The starting design was an antibody Fv set against the PhnA protein from Marinobacterium. All structures and binding outcomes here were predicted by a model, not measured.

Target: MSRGQERYHERQHGLSVFGKDLVRRCGAHCELCDRQGVRLKVFEVPPMEAQANFEHCVMLCEACMHQIIHPKKRDPHHWRCLTTAVWSQTPAARVLAIALLDTFIGREDWAMKLYEQLYLDPEEQLWVDSIDF

Starting design: VH: EVQLLESGGGLVQPGGSLRLSCAASGFLSSFKYMNWVRQAPGKGLEWVSSIRWSDGYTYYADSVKGRFTISRDNSKNTLYLQMNSLRAEDTAVYYCAGQKGRSGIPVWGQGTTVTVSS VL: DIQMTQSPSSLSASVGDRVTITCRSSQRIINNLNWYQQKPGKAPKLLIFVASILQSGVPSRFRGSGSETDFTLTISGLQPEDSATYYCQQNFVFPLTFGGGTKVEIK

This is the structural model for those sequences.
């Protein structure tokens, strides 16, 4: 087994250990769009560290995951959920939501109005900036 | 560290066109946004245009909308500014500048001078 | 559009002085305020970002403070090489906007 395969397996194990606590935190809801009754996957919010970091993990439905992975397919109507998600009490979810919101500023009037209401401390702003969309 | 170098400036008559280029010693994809910022002789800094590197979404100052086009070529690692219908007030030094996010612009080129004069 | 009002437009001070430059935005920008130094014939240089974070390699005599709409750049112990024009800039929303600049001269 190569060194790259070993690091991949260690990371996947770390993420699997988080799974029970992540599901408890999210209450089986997508941490961006709040959808329930759907399959949820762990998404690691950048920046990526050498080891998996629970504080960077969010639980997302397939719809949210697909649109994050495929930026040109991001539907502003789907992301109306950001009006709620940017206020998440889960720091990684809030930061991810704000980074997604930033991609609609200049394109969607509601995005600008929402962004103007935000309160970010310097560490949150740096974290948002590190997320590349 | 990434270094930026602009080219393509020069003397042009009103109504003319120029295309500016910005070359880099490192990957421009390391920046979230690439920018053009200009400075007229003896004046302050004025933002002109930005492009989000990942998806190519563009933003323009009102003063240049419809006349200037920012673009990128990932395969050539190059940023461009196509300037059409040039006016005397477009006379300035044009900087390309890379920013990691919405916090600051840490990397600037040396600038290239555009003079629009009859 | 967010207007950035910078004051003073120019100042003259002696080596060793403490100088203060202020920047006000027409709307709240949280802490998305940057400071740049520009010397004649040169590109701007980032000094401070996110209102208060010092860019790598910038001397500690430079300090940024403020939030929301009112921001300050302070130079404690002014040096001859600090003779330059200083700009604030908001990076909160497009269009990005700069202050009018503050020219700092050494007596």
């Amino acid at each position: 087994m190569s060194r790259g395969q070993e690091r991949y397996h260690e990371r996947q194990h770390g993420l699997s250990v988080f799974g029970k606590d992540l599901v408890r935190r999210c209450g089986a809801h997508c941490e961006l769009c709040d959808r329930q009754g759907v399959r949820l996957k762990v998404f690691e919010v950048p920046p990526m560290e050498a080891q998996a970091n629970f504080e960077h993990c969010v639980m997302l439905c397939e719809a949210c995951m697909h649109q994050i992975i495929h930026p040109k397919k991001r539907d502003p109507h789907h992301w109306r959920c950001l009006t709620t998600a940017v206020w998440s009490q889960t720091p990684a979810a809030r930061v991810l939501a704000i980074a997604l919101l930033d991609t609609f500023i200049g394109r969607e009037d509601w995005a600008m109005k929402l962004y103007e209401q935000l309160y970010l401390d310097p560490e949150e702003q740096l974290w948002v900036d590190s997320i590349d969309f | 560290e990434v270094q930026l170098l602009e080219s393509g400036g020069g003397l042009v008559q009103p109504g003319g066109s120029l295309r500016l280029s910005c070359a880099a010693s490192g990957f421009l994809s390391s920046f979230k946004y690439m920018n053009w910022v200009r400075q007229a002789p003896g004046k302050g800094l004025e933002w002109v245009s930005s492009i989000r590197w990942s998806d190519g979404y563009t933003y323009y100052a009102d003063s240049v909308k419809g006349r200037f086009t920012i673009s990128r070529d990932n395969s050539k690692n190059t940023l461009y500014l196509q300037m059409n219908s040039l006016r005397a007030e477009d006379t300035a030094v044009y900087y390309c500048a890379g920013q990691k996010g919405r916090s600051g612009i840490p990397v600037w080129g040396q600038g290239t001078t555009v003079t629009v004069s009859s | 559009d967010i207007q950035m009002t910078q004051s003073p437009s120019s100042l003259s001070a002696s080596v060793g002085d403490r100088v203060t430059i202020t920047c006000r935005s027409s709307q709240r920008i949280i802490n998305n305020l940057n400071w740049y130094q520009q010397k004649p014939g040169k590109a701007p240089k980032l000094l401070i970002f996110v209102a208060s974070i010092l860019q790598s390699g910038v001397p500690s005599r430079f300090r940024g403070s403020g939030s929301e709409t009112d921001f300050t750049l302070t130079i404690s112990g002014l040096q001859p090489e600090d003779s330059a024009t200083y700009y604030c800039q908001q990076n909160f929303v497009f269009p990005l906007t700069f202050g009018g600049g503050t020219k700092v001269e050494i007596k």

Numbering runs sequentially along each chain. In CDR-H2, VH Arg52, Ser54 and Tyr59 hydrogen-bonded to the target backbone at Thr103, Phe133 and Ile105, respectively, and VH Tyr57 lay against target Arg107. CDR-H3 engaged target Asp102 and Asp129, while VL covered the largely helical stretch from target Met112 to Leu126.

## Candidate 1

VH K100E came with VL V93G and F94Y. VH Lys100 had grazed target Asp129; in CDR-L3, Val93 had rested on target Met112 and Phe94 had no steady partner. Against the starting design, the swaps greatly raised predicted affinity, and all three were carried forward as the running best.

VL Tyr94 met target Ile105, VL Gly93 made only glancing contact, and VH Glu100 made none that lasted. VH Asp55 also settled against target Pro71 and Lys72, and VH Tyr59 against target Gly106. The Fv may have seated better overall, but no single swap could be credited.

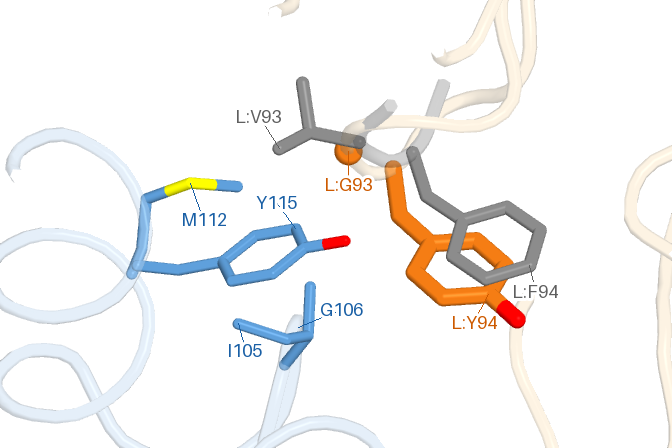
VL V93G and F94Y, with old side chains gray, new ones orange, and target Ile105, Gly106, Met112 and Tyr115 blue. The close-ups each come from a single predicted structure, whose polar contacts are dashed; the text counts only contacts that most of the models share.

## Candidate 2

This candidate combined VH R52I and S54L with VL I30E. The VH residues had bonded to the backbone of target Thr103 and Phe133, and VL Ile30 had touched target Leu118 and Leu120. The swaps sharply weakened predicted binding. No reliable pose emerged, so lost hydrogen bonds and a charge beside leucines were only possible causes.

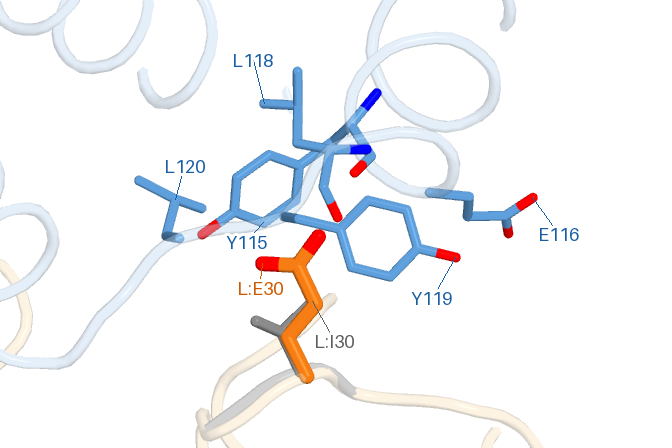
VL I30E, overlaid on the earlier pose, near target Leu118, Tyr119 and Leu120.

## Candidate 3

VH S103L replaced a CDR-H3 serine that had hydrogen-bonded to target Asp129 through both backbone and side chain. With it in place, modelled binding stayed about level, and it was not kept. Leucine leaned on Asp129, perhaps offsetting the lost bonds, while VL Phe49 left target Leu126.

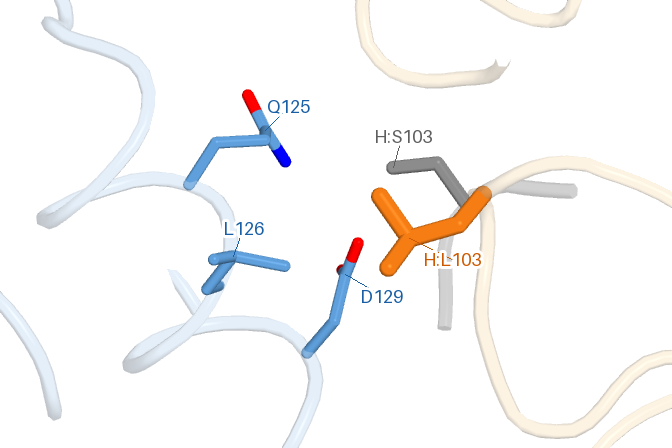
VH S103L beside target Gln125, Leu126 and Asp129.

## Candidate 4

VH D55G removed the CDR-H2 side chain lying against target Pro71 and Lys72. Relative to the running best, it greatly lowered predicted affinity. Glycine only brushed Lys72, VH Ser54 lost its backbone bond, and VH Arg52 switched its bonding from target Thr103 to Asp102 and Phe133. The aspartate probably helped position the loop.

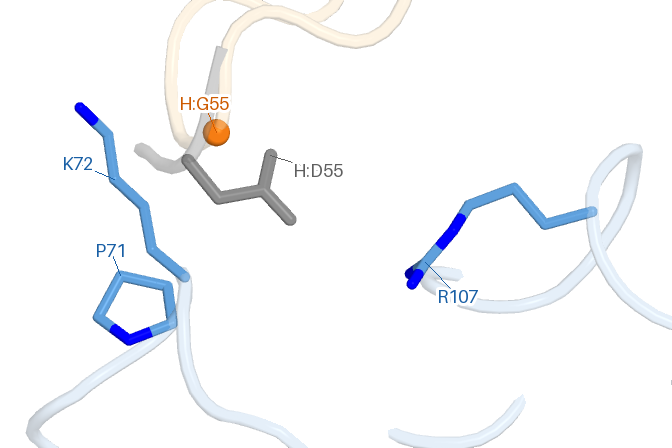
VH D55G beside target Pro71, Lys72 and Arg107.

## Candidate 5

VL N32F changed a CDR-L1 asparagine that, in the running best, hydrogen-bonded to target Tyr115. It left predicted binding essentially unchanged and was set aside. The ring lay against target Tyr115 and Gln125, apparently trading a polar bond for packing of similar worth.

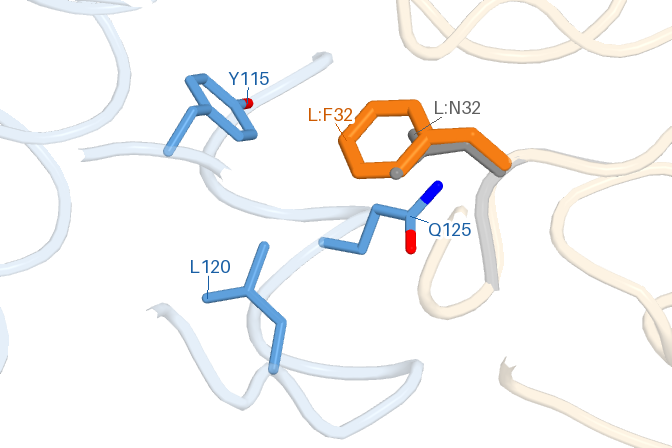
VL N32F beside target Tyr115, Leu120 and Gln125.

## Candidate 6

VH W53G removed a CDR-H2 tryptophan with no lasting target contact. With this swap, computed binding rose, and the candidate became the running best. Glycine had no steady contact either, so direct contacts did not explain the gain. Less bulk or a freer backbone may have helped its neighbours settle.

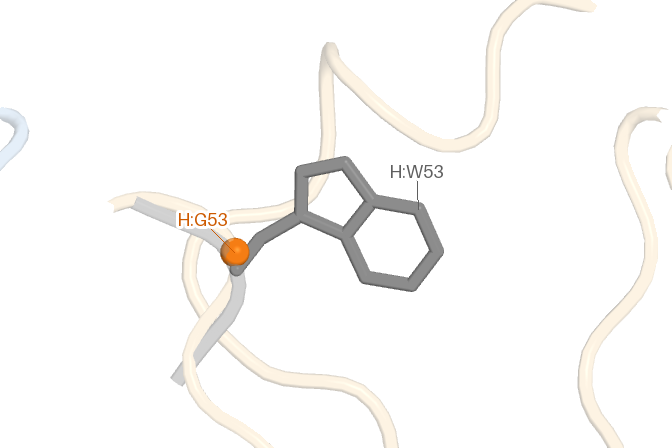
VH W53G, with no target residue close enough to draw.

## Candidate 7

VH Y59L replaced the tyrosine that had bonded to the backbone of target Ile105 and covered Gly106. With the new running best as the baseline, it lowered predicted affinity. Leucine still touched Gly106 but had no hydroxyl to offer the backbone, a likely source of the loss.

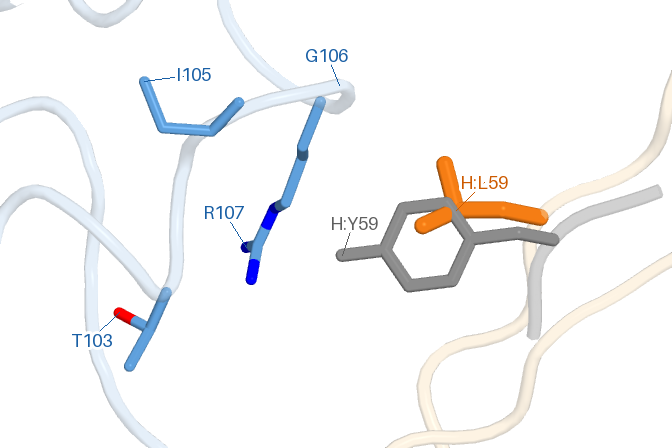
VH Y59L beside target Thr103, Ile105, Gly106 and Arg107.

## Candidate 8

VH Y57E put an acid where a ring had rested on target Arg107. It severely weakened modelled binding. Glutamate kept that contact and added a salt bridge, but VH Tyr59 lost its hold on target Ile105 and Gly106, and VL Asn32 its bond to target Tyr115. A charge pair seemed unable to replace the support of the ring.

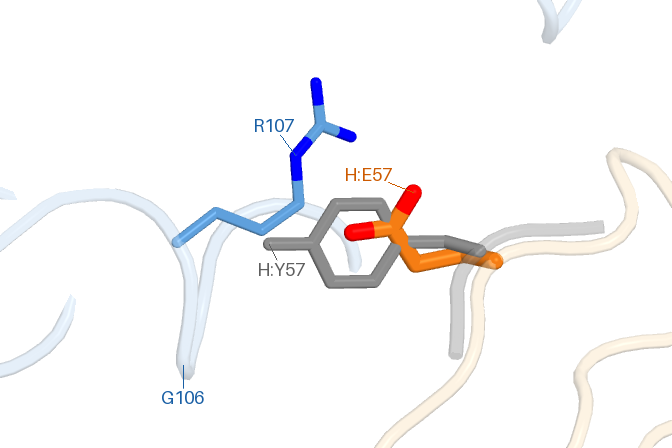
VH Y57E beside target Gly106 and Arg107.

## Candidate 9

VH R52Y replaced an arginine that had touched target Thr103 and bonded to its backbone, close to the like charge of target Arg107. With tyrosine there, predicted binding held roughly level, and the swap was not adopted.

Tyrosine stayed against Thr103 and bonded to the backbone of target Phe133, while VH Tyr59 moved its bond from target Ile105 to Arg107. Relief of repulsion and the new bonds may have balanced those lost.

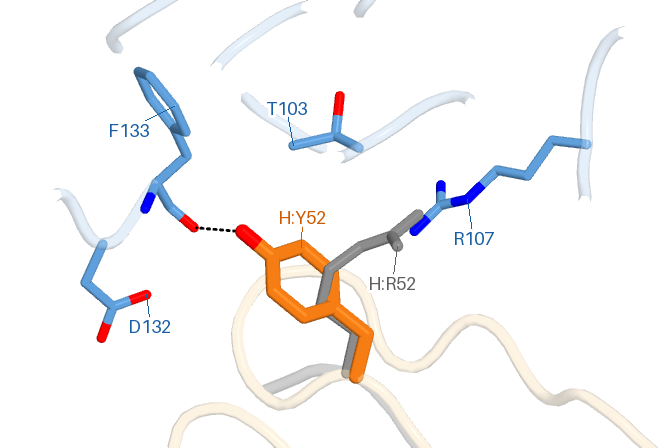
VH R52Y beside target Thr103, Arg107, Asp132 and Phe133.

## Candidate 10

VH Y57I exchanged the ring on target Arg107 for a branched aliphatic side chain. Compared with the running best, it lowered computed affinity. Isoleucine still touched Arg107, so the contacts gave no clear cause. A flat aromatic face plausibly suited arginine's planar charged group better.

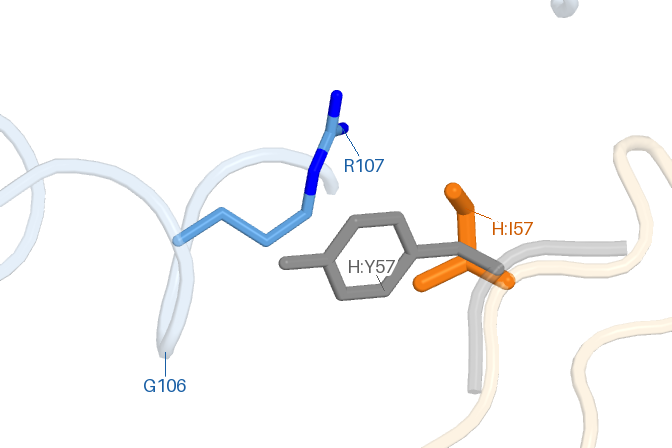
VH Y57I beside target Gly106 and Arg107.

## Candidate 11

VH Y59S kept a hydroxyl but shortened the side chain that had reached target Ile105 and Gly106. It greatly weakened predicted binding. Serine made no stable contact, and new bonds from VH Tyr33 to target Asp102 and VH Tyr57 to the Gly106 backbone did not compensate. Losing packing as well as the bond may explain why serine cost more than leucine.

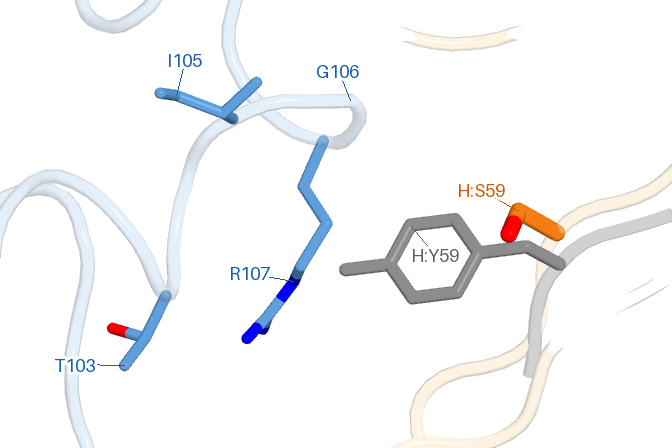
VH Y59S near target Thr103, Ile105, Gly106 and Arg107.

## Candidate 12

VH D55V replaced the aspartate that touched target Pro71 and Lys72 and, in this running best, formed a salt bridge with target Arg107. With valine in place, modelled binding fell steeply. Valine kept only Pro71, and VH Arg52 traded its bond to target Thr103 for a bridge to Asp102. Nonpolar bulk seemed a poor substitute for an acid near two basic residues.

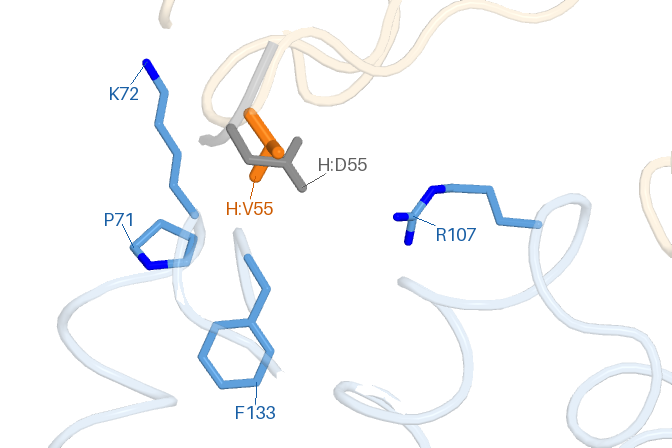
VH D55V beside target Pro71, Lys72, Arg107 and Phe133.

## Candidate 13

VH D55G, Y57I and S103L together changed residues that had engaged target Pro71, Lys72, Arg107 and Asp129. Against the running best, they greatly lowered predicted affinity. The pose was too uncertain for contacts to be read, though the first two swaps had each been costly alone.

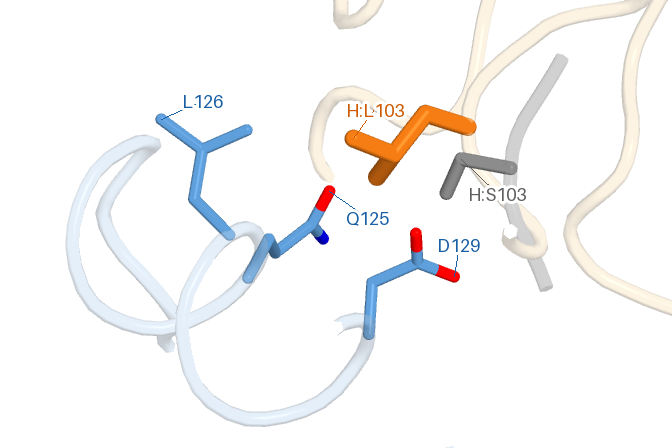
VH S103L near target Gln125, Leu126 and Asp129.

## Candidate 14

VH D55G returned alone, now alongside VH Gly53, removing the aspartate that met target Pro71, Lys72 and Arg107. It again weakened computed binding sharply. Glycine only skimmed the first two, the salt bridge vanished, and VH Arg52 turned to target Asp102 and Phe133. The aspartate appeared to matter with or without the nearby tryptophan.

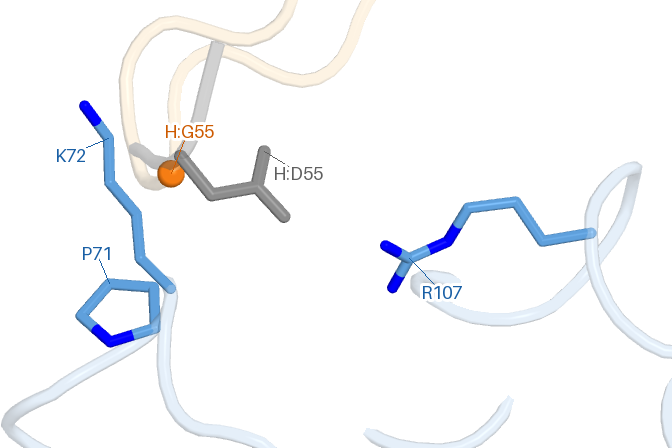
VH D55G near target Pro71, Lys72 and Arg107.

## Candidate 15

VH Y57I and S103L came with VL N32Y, at positions that had contacted target Arg107, Asp129 and Tyr115, respectively. With all three in place, predicted binding fell.

VL Tyr32 kept the hydrogen bond and added packing against target Tyr115 and Gln125. VH Leu103 touched target Leu126 and Asp129, and VH Ile57 stayed on Arg107, but VL Phe49 and Tyr94 lost their packing. Given its result alone, Y57I was a plausible cause.

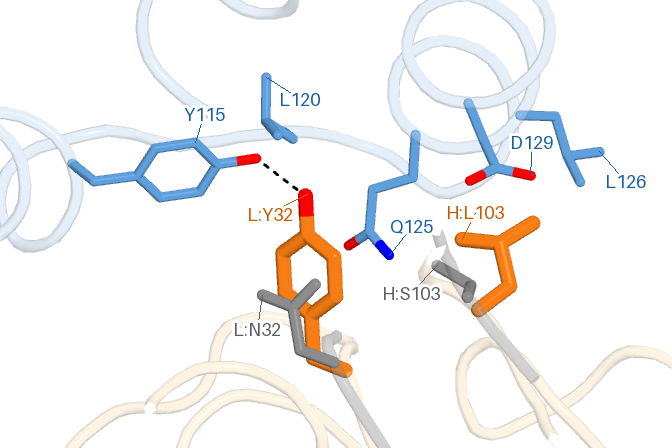
VL N32Y and VH S103L near target Tyr115, Gln125, Leu126 and Asp129.

## Candidate 16

VH Y59R, G101R and S103R introduced arginines. Tyr59 had held target Ile105 and Gly106, while Gly101 had grazed target Asp129 and Ser103 had bonded to it. The swaps weakened predicted binding.

VH Arg103 formed salt bridges with target Asp102 and Asp129, but VH Arg101 hardly engaged. VH Arg59 kept the backbone bond without covering Gly106, and VL Ile30 and Phe49 left target Leu118 and Leu126. Lost packing may have outweighed the charge pairs, though no swap was isolated.

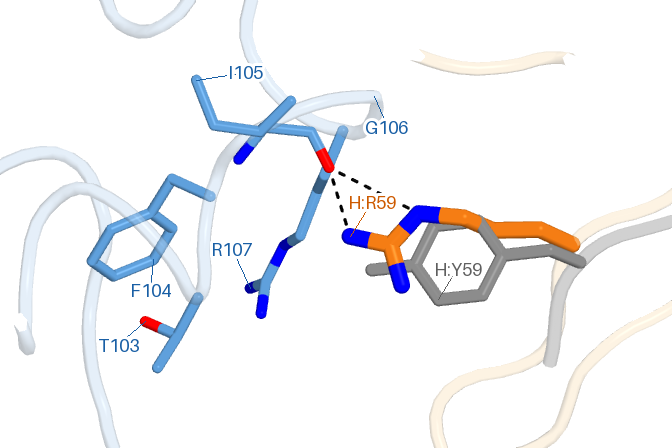
VH Y59R beside target Thr103 through Arg107.

## What this target wants

The best design was candidate 6, carrying VH W53G and K100E with VL V93G and F94Y. It was predicted to bind far better than the start, with a confidently modelled interface.

Final design: VH: EVQLLESGGGLVQPGGSLRLSCAASGFLSSFKYMNWVRQAPGKGLEWVSSIRGSDGYTYYADSVKGRFTISRDNSKNTLYLQMNSLRAEDTAVYYCAGQEGRSGIPVWGQGTTVTVSS VL: DIQMTQSPSSLSASVGDRVTITCRSSQRIINNLNWYQQKPGKAPKLLIFVASILQSGVPSRFRGSGSETDFTLTISGLQPEDSATYYCQQNFGYPLTFGGGTKVEIK

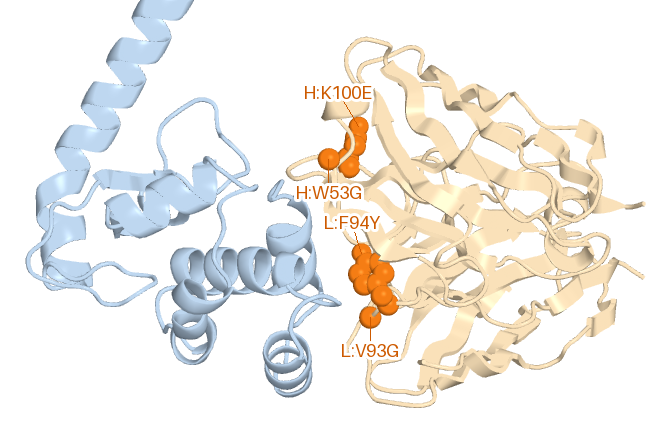
The final complex, with the target pale blue, the binder pale orange and side chains changed from the start as orange spheres.

The predictions most clearly favored three CDR-H2 side chains: aspartate at VH 55 beside target Pro71, Lys72 and Arg107, an aromatic ring at VH 57 against Arg107, and tyrosine at VH 59 to both cover target Gly106 and bond to the Ile105 backbone. They also preferred glycine to tryptophan at VH 53, and favored VH Glu100 with VL Gly93 and Tyr94 as a set.

VH Arg102 paired with target Asp102, and hydrophobic VL Phe49, Val50, Ile53 and Phe92 covered the helical surface, though none of these was varied. There was room for tyrosine at VH 52, leucine at VH 103 or phenylalanine at VL 32, each without predicted gain.

The predictions argued against removing the acid at VH 55 or either ring at VH 57 and 59, and against accepting new salt bridges at the expense of existing packing.